Q: The target is a bacterial mRNA interferase toxin of the RelE/StbE family, from a type II toxin-antitoxin system, and the binder is a nanobody.

Target: MPWFRLAFRPDVVADLRVADPAMAQRLFDKTKWLASNVDNLRHEPVSADLPGIHKYAVGDWRIFYSIDRTEQLVDIHHIHHAAPTQGARPA

Starting design: QLQLVESGGGLVQAGGSLRLSCTASGSGILMGWFRQGPGKEREFVAYISNDGSTTYYADSVKGRFTISRDNAKNTLYLQMNSLKSEDTAVYYCAAVLNLADGWDVWGKGTRVTVSS

The predicted pose of the binder on its target:
């Protein structure tokens, strides 16, 4: 089964509203891509203390998601703008 | 300012059951339980999403522990069955407010001792 169903937790719409329209579309398209490629990807964990939650970067944004293989579901928990502070401070 | 208060810890025989509660002043994206045994690092036990639809368990407790929540009471539960001496620990309630920041909010813990 090469694709998974996609679900968004209720607050994700609000998360997308913070992005400009082009980035919001890119983020949305990437969530569809993630669900279509579950078995083709290495899913990066957020941390050892959050097992089963993964992250995917789109520019300065992060998509946080989980995979339920029993239900064949990719569940989008949060889409977050990661401020580019580390590279900017020393300069 | 989310505040978390655990209760329900105590002394229980191996093979027994115990239910922990965590009263919260609000909710996070995820809520969960951690534990720290004597001389050990704090370890993840389980988490549940704020609507209860997503749960995750550490392998060491899967099938024995059940996480649940009652949103009307702002209370998180951990039902612990088939307890083993290895489950002896201080159990902490925790919350994720933002997945980018991880587990931001912690309770003070409740002690569970499992006797042989």
């Amino acid at each position: 089964m090469p694709w998974f169903r996609l679900a968004f937790r209720p607050d994700v719409v609000a998360d997308l509203r913070v992005a400009d329209p082009a980035m919001a579309q890119r983020l949305f398209d990437k969530t569809k891509w993630l669900a279509s490629n579950v078995d083709n990807l290495r899913h990066e964990p957020v941390s050892a203390d959050l097992p089963g939650i993964h992250k995917y970067a789109v520019g300065d944004w992060r998509i946080f998601y989980s995979i339920d293989r029993t239900e064949q579901l990719v569940d989008i928990h949060h889409i977050h703008h990661a401020a580019p502070t580390q590279g900017a401070r020393p300069a | 300012q989310l505040q978390l208060v655990e209760s329900g810890g105590g002394l229980v025989q191996a093979g027994g059951s115990l239910r922990l509660s965590c009263t919260a002043s609000g909710s996070g994206i995820l809520m969960g339980w951690f534990r720290q045994g004597p001389g050990k690092e704090r370890e993840f036990v389980a988490y549940i999403s704020n609507d209860g639809s997503t749960t995750y368990y550490a392998d060491s407790v899967k099938g024995r522990f059940t996480i649940s929540r009652d949103n009307a009471k702002n209370t998180l539960y951990l039902q612990m069955n088939s307890l083993k001496s290895e489950d002896t620990a201080v159990y902490y309630c925790a919350a994720v407010l933002n997945l980018a920041d991880g587990w931001d909010v912690w309770g003070k813990g409740t002690r569970v001792t499992v006797s042989s």

With each chain numbered sequentially, not by an antibody scheme, how does this design sit?

A: The binder's Phe34, Phe44, Tyr47, Tyr56 and Trp103 gather around the target loop from Asp49 to Ile53. Its Asp51 forms a salt bridge with target Arg9, its Ser53 hydrogen-bonds to that arginine, and its Thr54 rests on target His77. Binder Leu99 and Ala100 cover Phe64 on a target strand. However plausible, all the structures and binding effects here are predictions, not measurements.

Q: How does a design with Y47D, S53M and T54E fare against this parent?

A: It is predicted to fare far worse. In the parent, binder Tyr47 lies against target Pro51 and Ile53 and hydrogen-bonds to the Pro51 backbone. A short, charged aspartate probably cannot do that job, and methionine lacks the hydroxyl that bonds to target Arg9. No reliable pose emerges, so the blame is hard to divide.

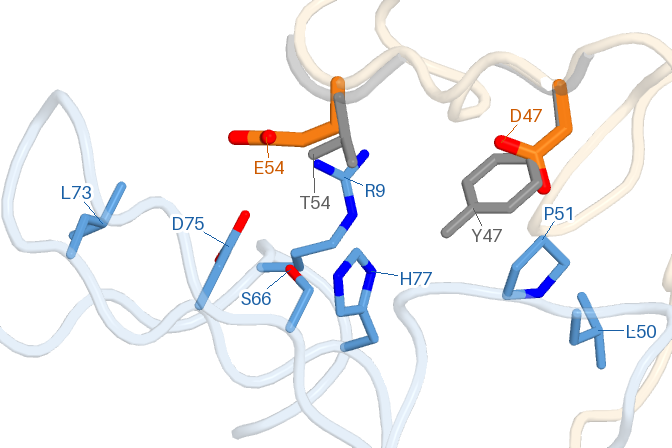
T54E and Y47D laid onto the parent's pose near target Arg9, Pro51 and His77, with old side chains gray, new ones orange and target residues blue. Here and below, any dashes link polar atoms that lie close in one sampled model; a bond that most other predictions lack is treated as absent in the text.

Q: If the binder carried T54D, N98K and A100V, would binding get stronger?

A: No, it is expected to weaken. The swaps alter binder Thr54 on target His77, binder Ala100 on target Phe64 and His80, and binder Asn98, which only grazes the target. The variant cannot be placed with confidence, leaving the cause open.

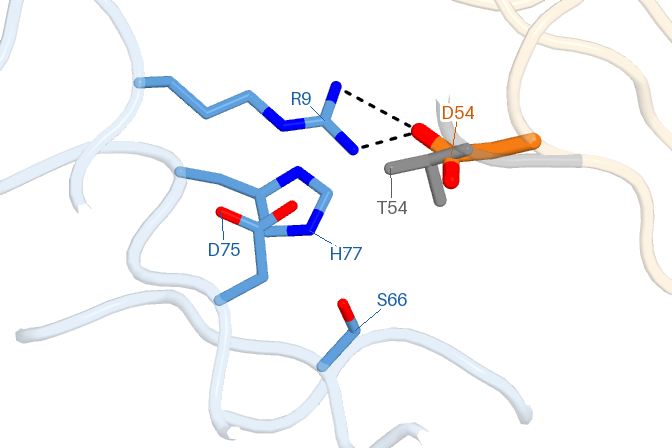
T54D beside target Arg9, Ser66, Asp75 and His77.

Q: In which direction do Y47M and A100N push binding?

A: Sharply downward, in the prediction, with no dependable pose. Methionine is hydrophobic but lacks the ring and hydroxyl of binder Tyr47, while asparagine brings a polar amide to a position facing target Phe64. Either could be costly.

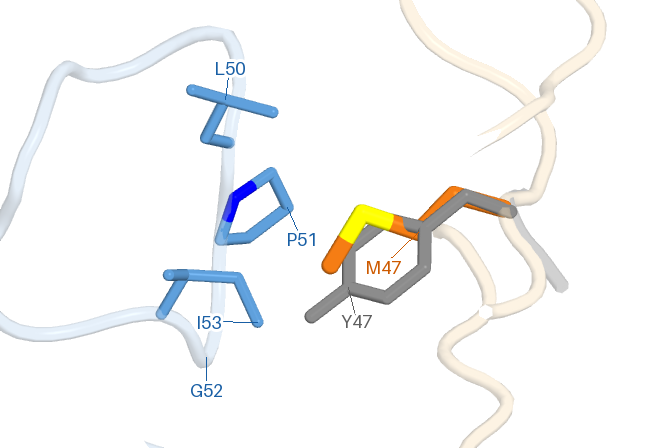
Y47M at the target loop from Leu50 to Ile53.

Q: Would S49Y and L99I leave binding unaffected?

A: Yes, predicted binding is essentially unaffected, and neither swap is kept. Binder Ser49 only brushes target Arg9, whereas tyrosine lies against target Arg9, Ile53 and His77 and hydrogen-bonds to the histidine. Binder Ile99 keeps target Phe64 but trades Leu50 for Ile53 and His78. Elsewhere, binder Leu30 and Tyr47 pick up target Leu50, and binder Thr54 leaves target His77. Gains and losses may cancel.

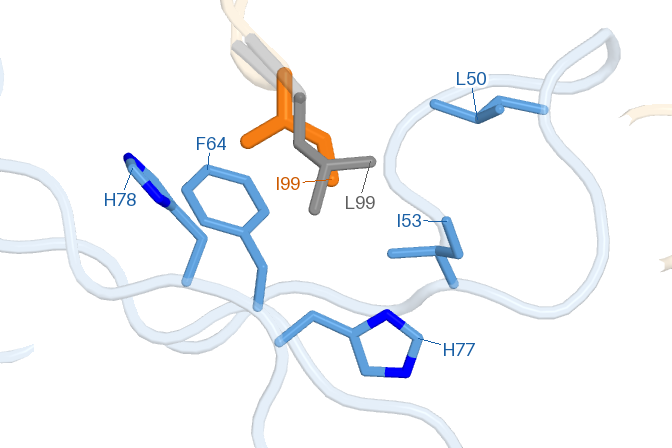
L99I among target Leu50, Ile53, Phe64 and His78.

Q: Is the combination of I29E, S53T and T54F favorable?

A: Yes, it is predicted to be favorable, and this design becomes the parent. Where binder Thr54 meets only target His77, Phe54 spans target Ile53, Ser66 and His77, a patch that seems to suit a broad ring. Binder Glu29 turns a faint touch on target His78 into a hydrogen bond, and binder Thr53 retains a hydroxyl and the bond to target Arg9. Binder Tyr47 also gains target Leu50. No single swap can take the credit.

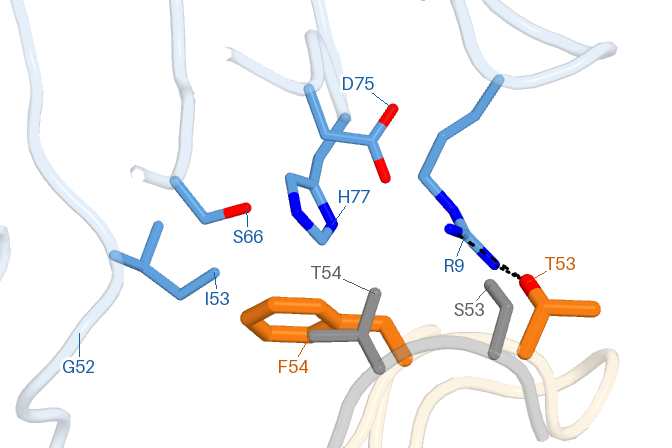
T54F and S53T with target Arg9, Ile53, Ser66 and His77.

Q: How does Y47K with N98Q compare with that parent?

A: It comes out far worse in the prediction and has no trustworthy pose. Binder Asn98 makes little contact, so suspicion falls on losing binder Tyr47. A flexible, charged lysine is probably a poor match for the target's nonpolar Leu50, Pro51 and Ile53.

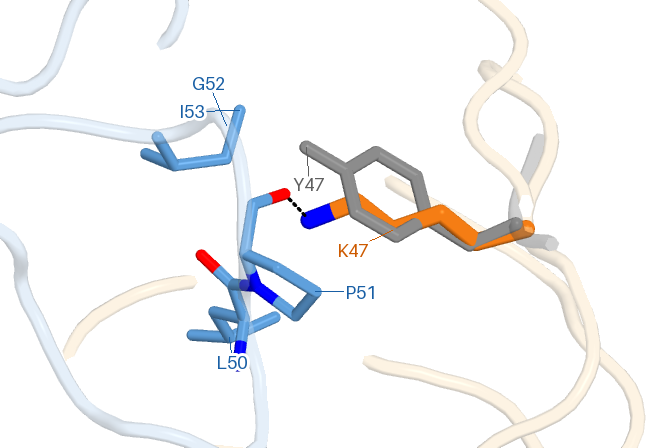
Y47K next to target Leu50, Pro51 and Ile53.

Q: Would F54N and V96I strengthen binding?

A: No, computed binding weakens greatly. Binder Val96 scarcely reaches target Leu50, so the likelier cause is exchanging the well-packed ring of binder Phe54 for a small amide. There is no firm pose to confirm that.

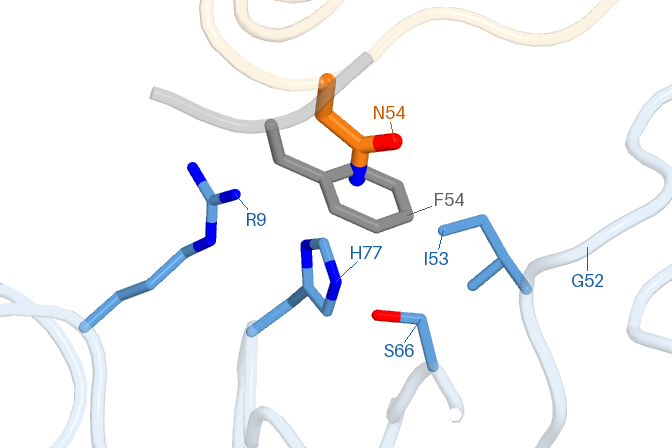
F54N near target Ile53, Ser66 and His77.

Q: Which way do S49V and F54G move binding?

A: Steeply downward, as modelled, and the binder's placement becomes uncertain. In this parent, binder Ser49 hydrogen-bonds to target Arg9, which a valine side chain cannot do. Glycine leaves no side chain to cover target Ile53, Ser66 and His77.

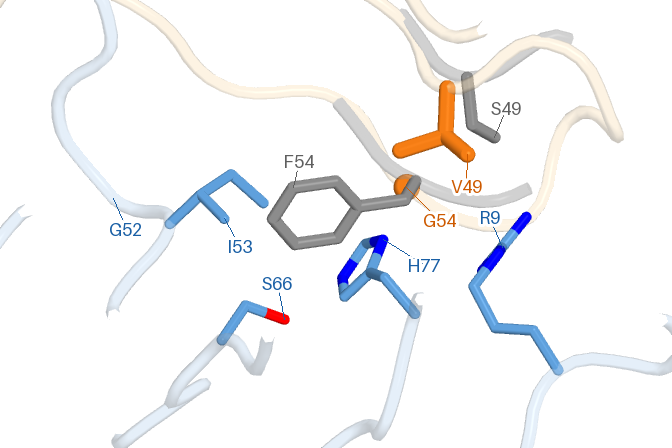
F54G and S49V laid onto the parent's pose by target Arg9, Ile53 and His77.

Q: Is binding unchanged by S49D, F54Y and W103K?

A: No, it is predicted to drop heavily. Binder Trp103 lies on target Asp49 and Leu50 and hydrogen-bonds to the backbone of that aspartate. Lysine offers a complementary charge but no broad ring. With the other swaps present and no credible pose, tyrosine at binder position 54 cannot be judged separately.

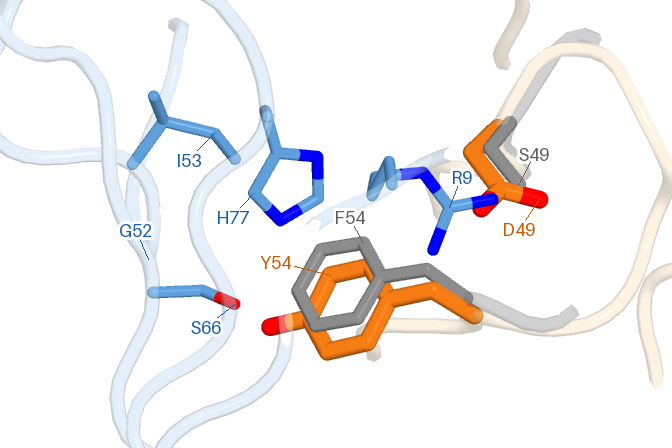
F54Y and S49D overlaid on the parent's pose near target Arg9, Ser66 and His77.

Q: Do G28A, S49G and D101R make a favorable change?

A: The prediction is neutral, so the parent stays. Binder positions 28 and 101 have no lasting target contact before or after. Binder Ser49's bond to target Arg9 disappears, and binder Glu29 comes near the like-charged target Asp11. The Ser49 bond therefore seems dispensable.

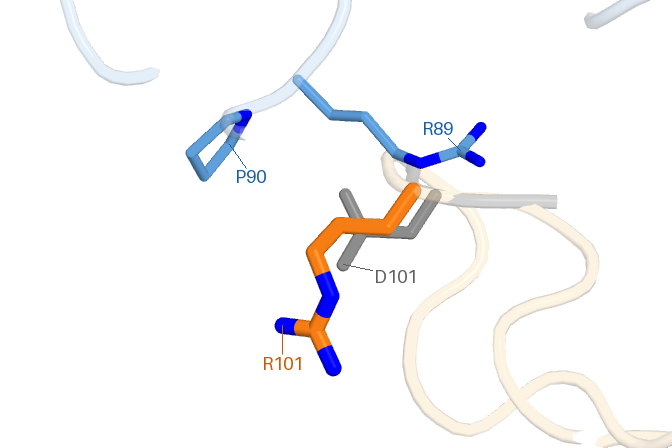
D101R with target Arg89 and Pro90.

Q: How does G28A fare when paired with L97R?

A: It is predicted to fare better, and both swaps carry forward. Neither position makes steady contact with the target in either design, so the contacts do not explain the gain.

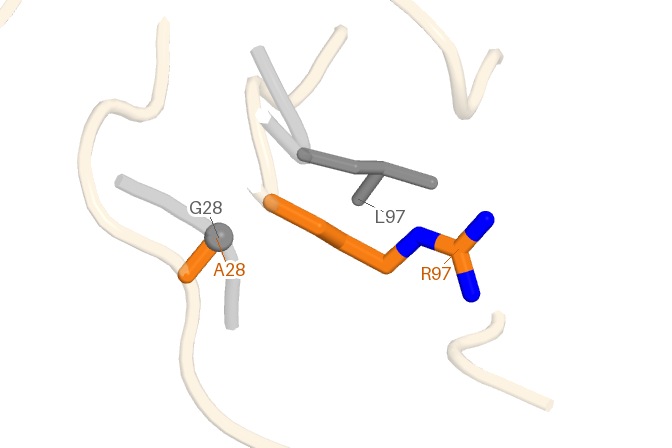
G28A and L97R, with no target residue close enough to draw.

Q: If the binder also carried A100V and D101L, would it bind more strongly?

A: Yes, much more strongly by prediction, making this the new parent. Binder Ala100 by now rests only on target His80, while the larger valine reaches target Phe64, His80 and Ala82, plausibly filling spare room. Binder Glu29 shifts its hydrogen bond from target His78 to His80, and both it and binder Asn98 settle against that ring. Binder position 101 still lacks steady contact, but D101L may contribute. A100V also appears in the earlier losing design with T54D and N98K, so its company seems to matter.

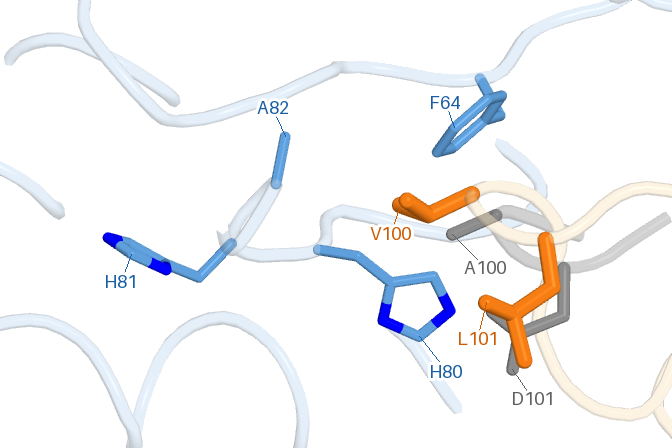
A100V and D101L with target Phe64, His80, His81 and Ala82.

Q: Where do E29L and F54N send binding?

A: Far downward, according to the prediction. Binder Leu29 gives up the glutamate's hold on target His78 and His80 and merely skims target Asp11. Binder Asn54 hydrogen-bonds to target Ser66, apparently a poor return for the ring's packing. Binder Leu30, Asn98 and Leu99 lose contacts too.

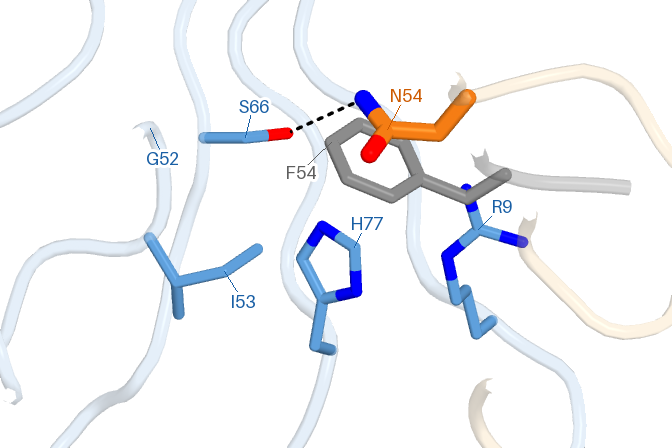
F54N with target Arg9, Ile53, Ser66 and His77.

Q: Is it true that D51V, F54I and W103M leave binding as it is?

A: No, a large drop is predicted, with no convincing pose. Valine cannot reproduce binder Asp51's salt bridge to target Arg9, and the other swaps remove aromatic rings from the interface. Hydrophobic character alone seems insufficient to replace this set.

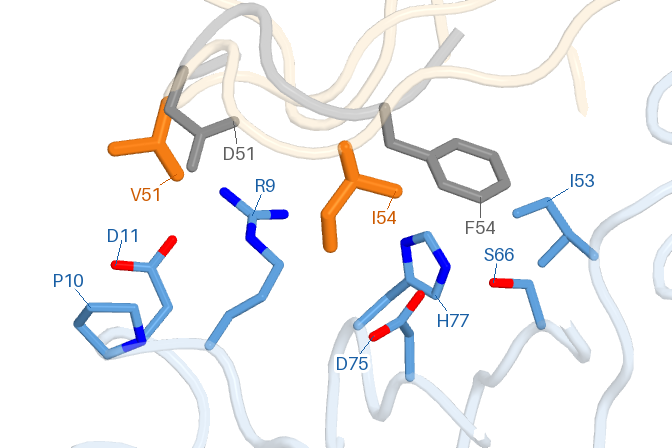
F54I and D51V near target Arg9, Pro10, Ile53 and His77.

Q: Are E29I and F54V favorable together?

A: No, they are computed to be highly unfavorable. Binder Ile29 has no stable target contact, and binder Val54 keeps target His77 but falls short of Ile53 and Ser66. Binder Leu30, Asn98 and Leu99 again lose packing, suggesting a wider loosening.

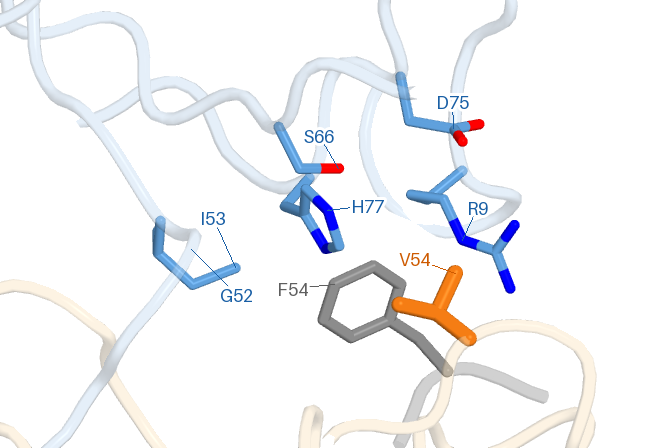
F54V beside target Ile53, Ser66 and His77.

Q: How does a design with E29R and L99F measure up to the parent?

A: It is predicted to do far worse, despite new contacts. Binder Arg29 leaves target His80 for a salt bridge with target Asp15 and a hydrogen bond to the His77 backbone. Binder Phe99 adds target Leu50 and His77, plus a backbone hydrogen bond with His78. However, binder Leu30 loses target Leu50 and Ile53, and binder Phe54 also loses that isoleucine. The bulkier residues may disturb a better fit.

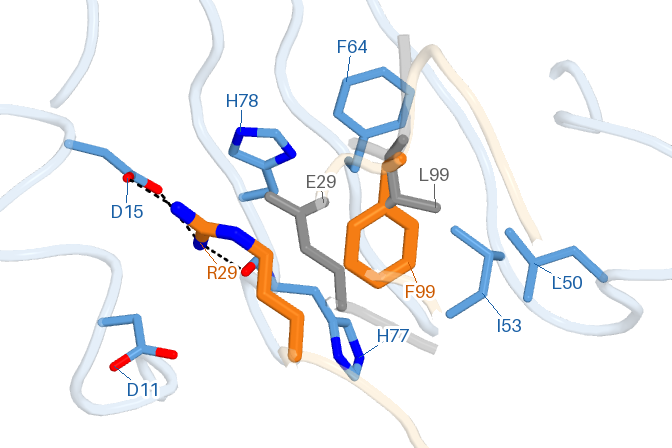
L99F and E29R among target Asp15, Leu50, Phe64, His77 and His78.

Q: Would E29I, T53G and F54S tighten binding?

A: No, it is expected to become much weaker. Binder Ile29 retains target His78 but loses His80, binder Gly53 lacks the hydroxyl for target Arg9, and binder Ser54 hardly meets the surface. Binder Asp51 gains packing on target Arg9 and Pro10, but binder Leu30 and Tyr47 both lose target Leu50.

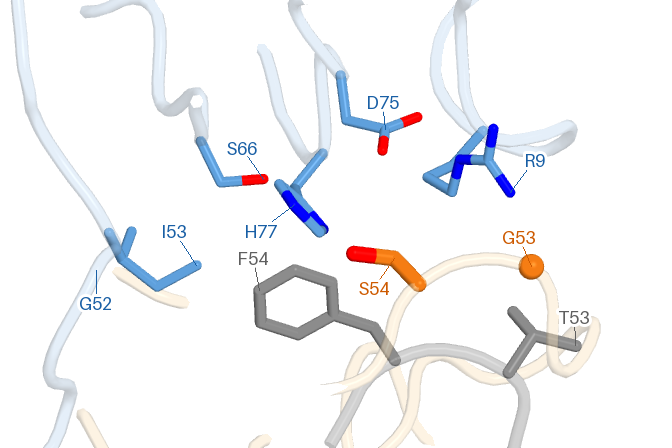
F54S and T53G near target Arg9, Ser66, Asp75 and His77.

Q: Which design is best overall?

A: The one carrying G28A, I29E, S53T, T54F, L97R, A100V and D101L. It is predicted to bind far better than the start, with a confidently modelled interface.

Its sequence: QLQLVESGGGLVQAGGSLRLSCTASGSAELMGWFRQGPGKEREFVAYISNDGTFTYYADSVKGRFTISRDNAKNTLYLQMNSLKSEDTAVYYCAAVRNLVLGWDVWGKGTRVTVSS

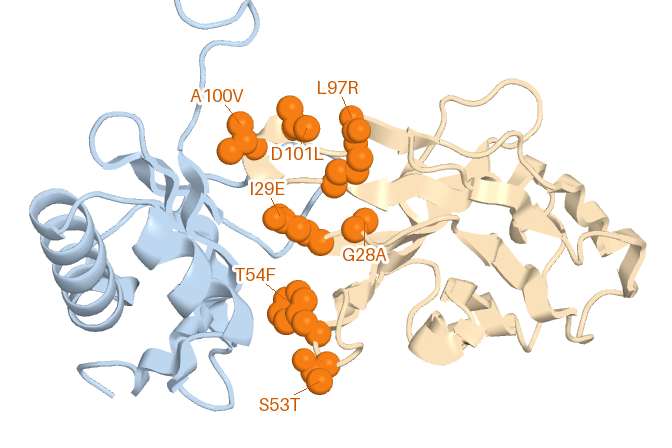
The whole final complex, with the target pale blue, the binder pale orange and side chains that differ from the start as orange spheres.

Q: What does this target want from a binder?

A: The predictions favor aromatic residues around the target's Asp49 to Ile53 loop: binder Tyr47 and Trp103, which both pack and bond to its backbone, alongside Phe34, Phe44 and Tyr56. They favor phenylalanine at binder position 54, across target Ile53, Ser66 and His77, and moderately sized aliphatic residues on target Phe64, as with binder Leu99 and Val100. Binder Leu30 adds cover on the loop. The preferred polar partners are binder Asp51 and a hydroxyl at binder position 53 for target Arg9, and binder Glu29 for target His78 and His80.

Because the swaps come in groups, each preference is an inference. Still, the predictions argue against replacing binder Tyr47 or Trp103, shrinking Phe54, removing the acids at 29 and 51, or adding bulk that gains contacts at the expense of neighboring packing.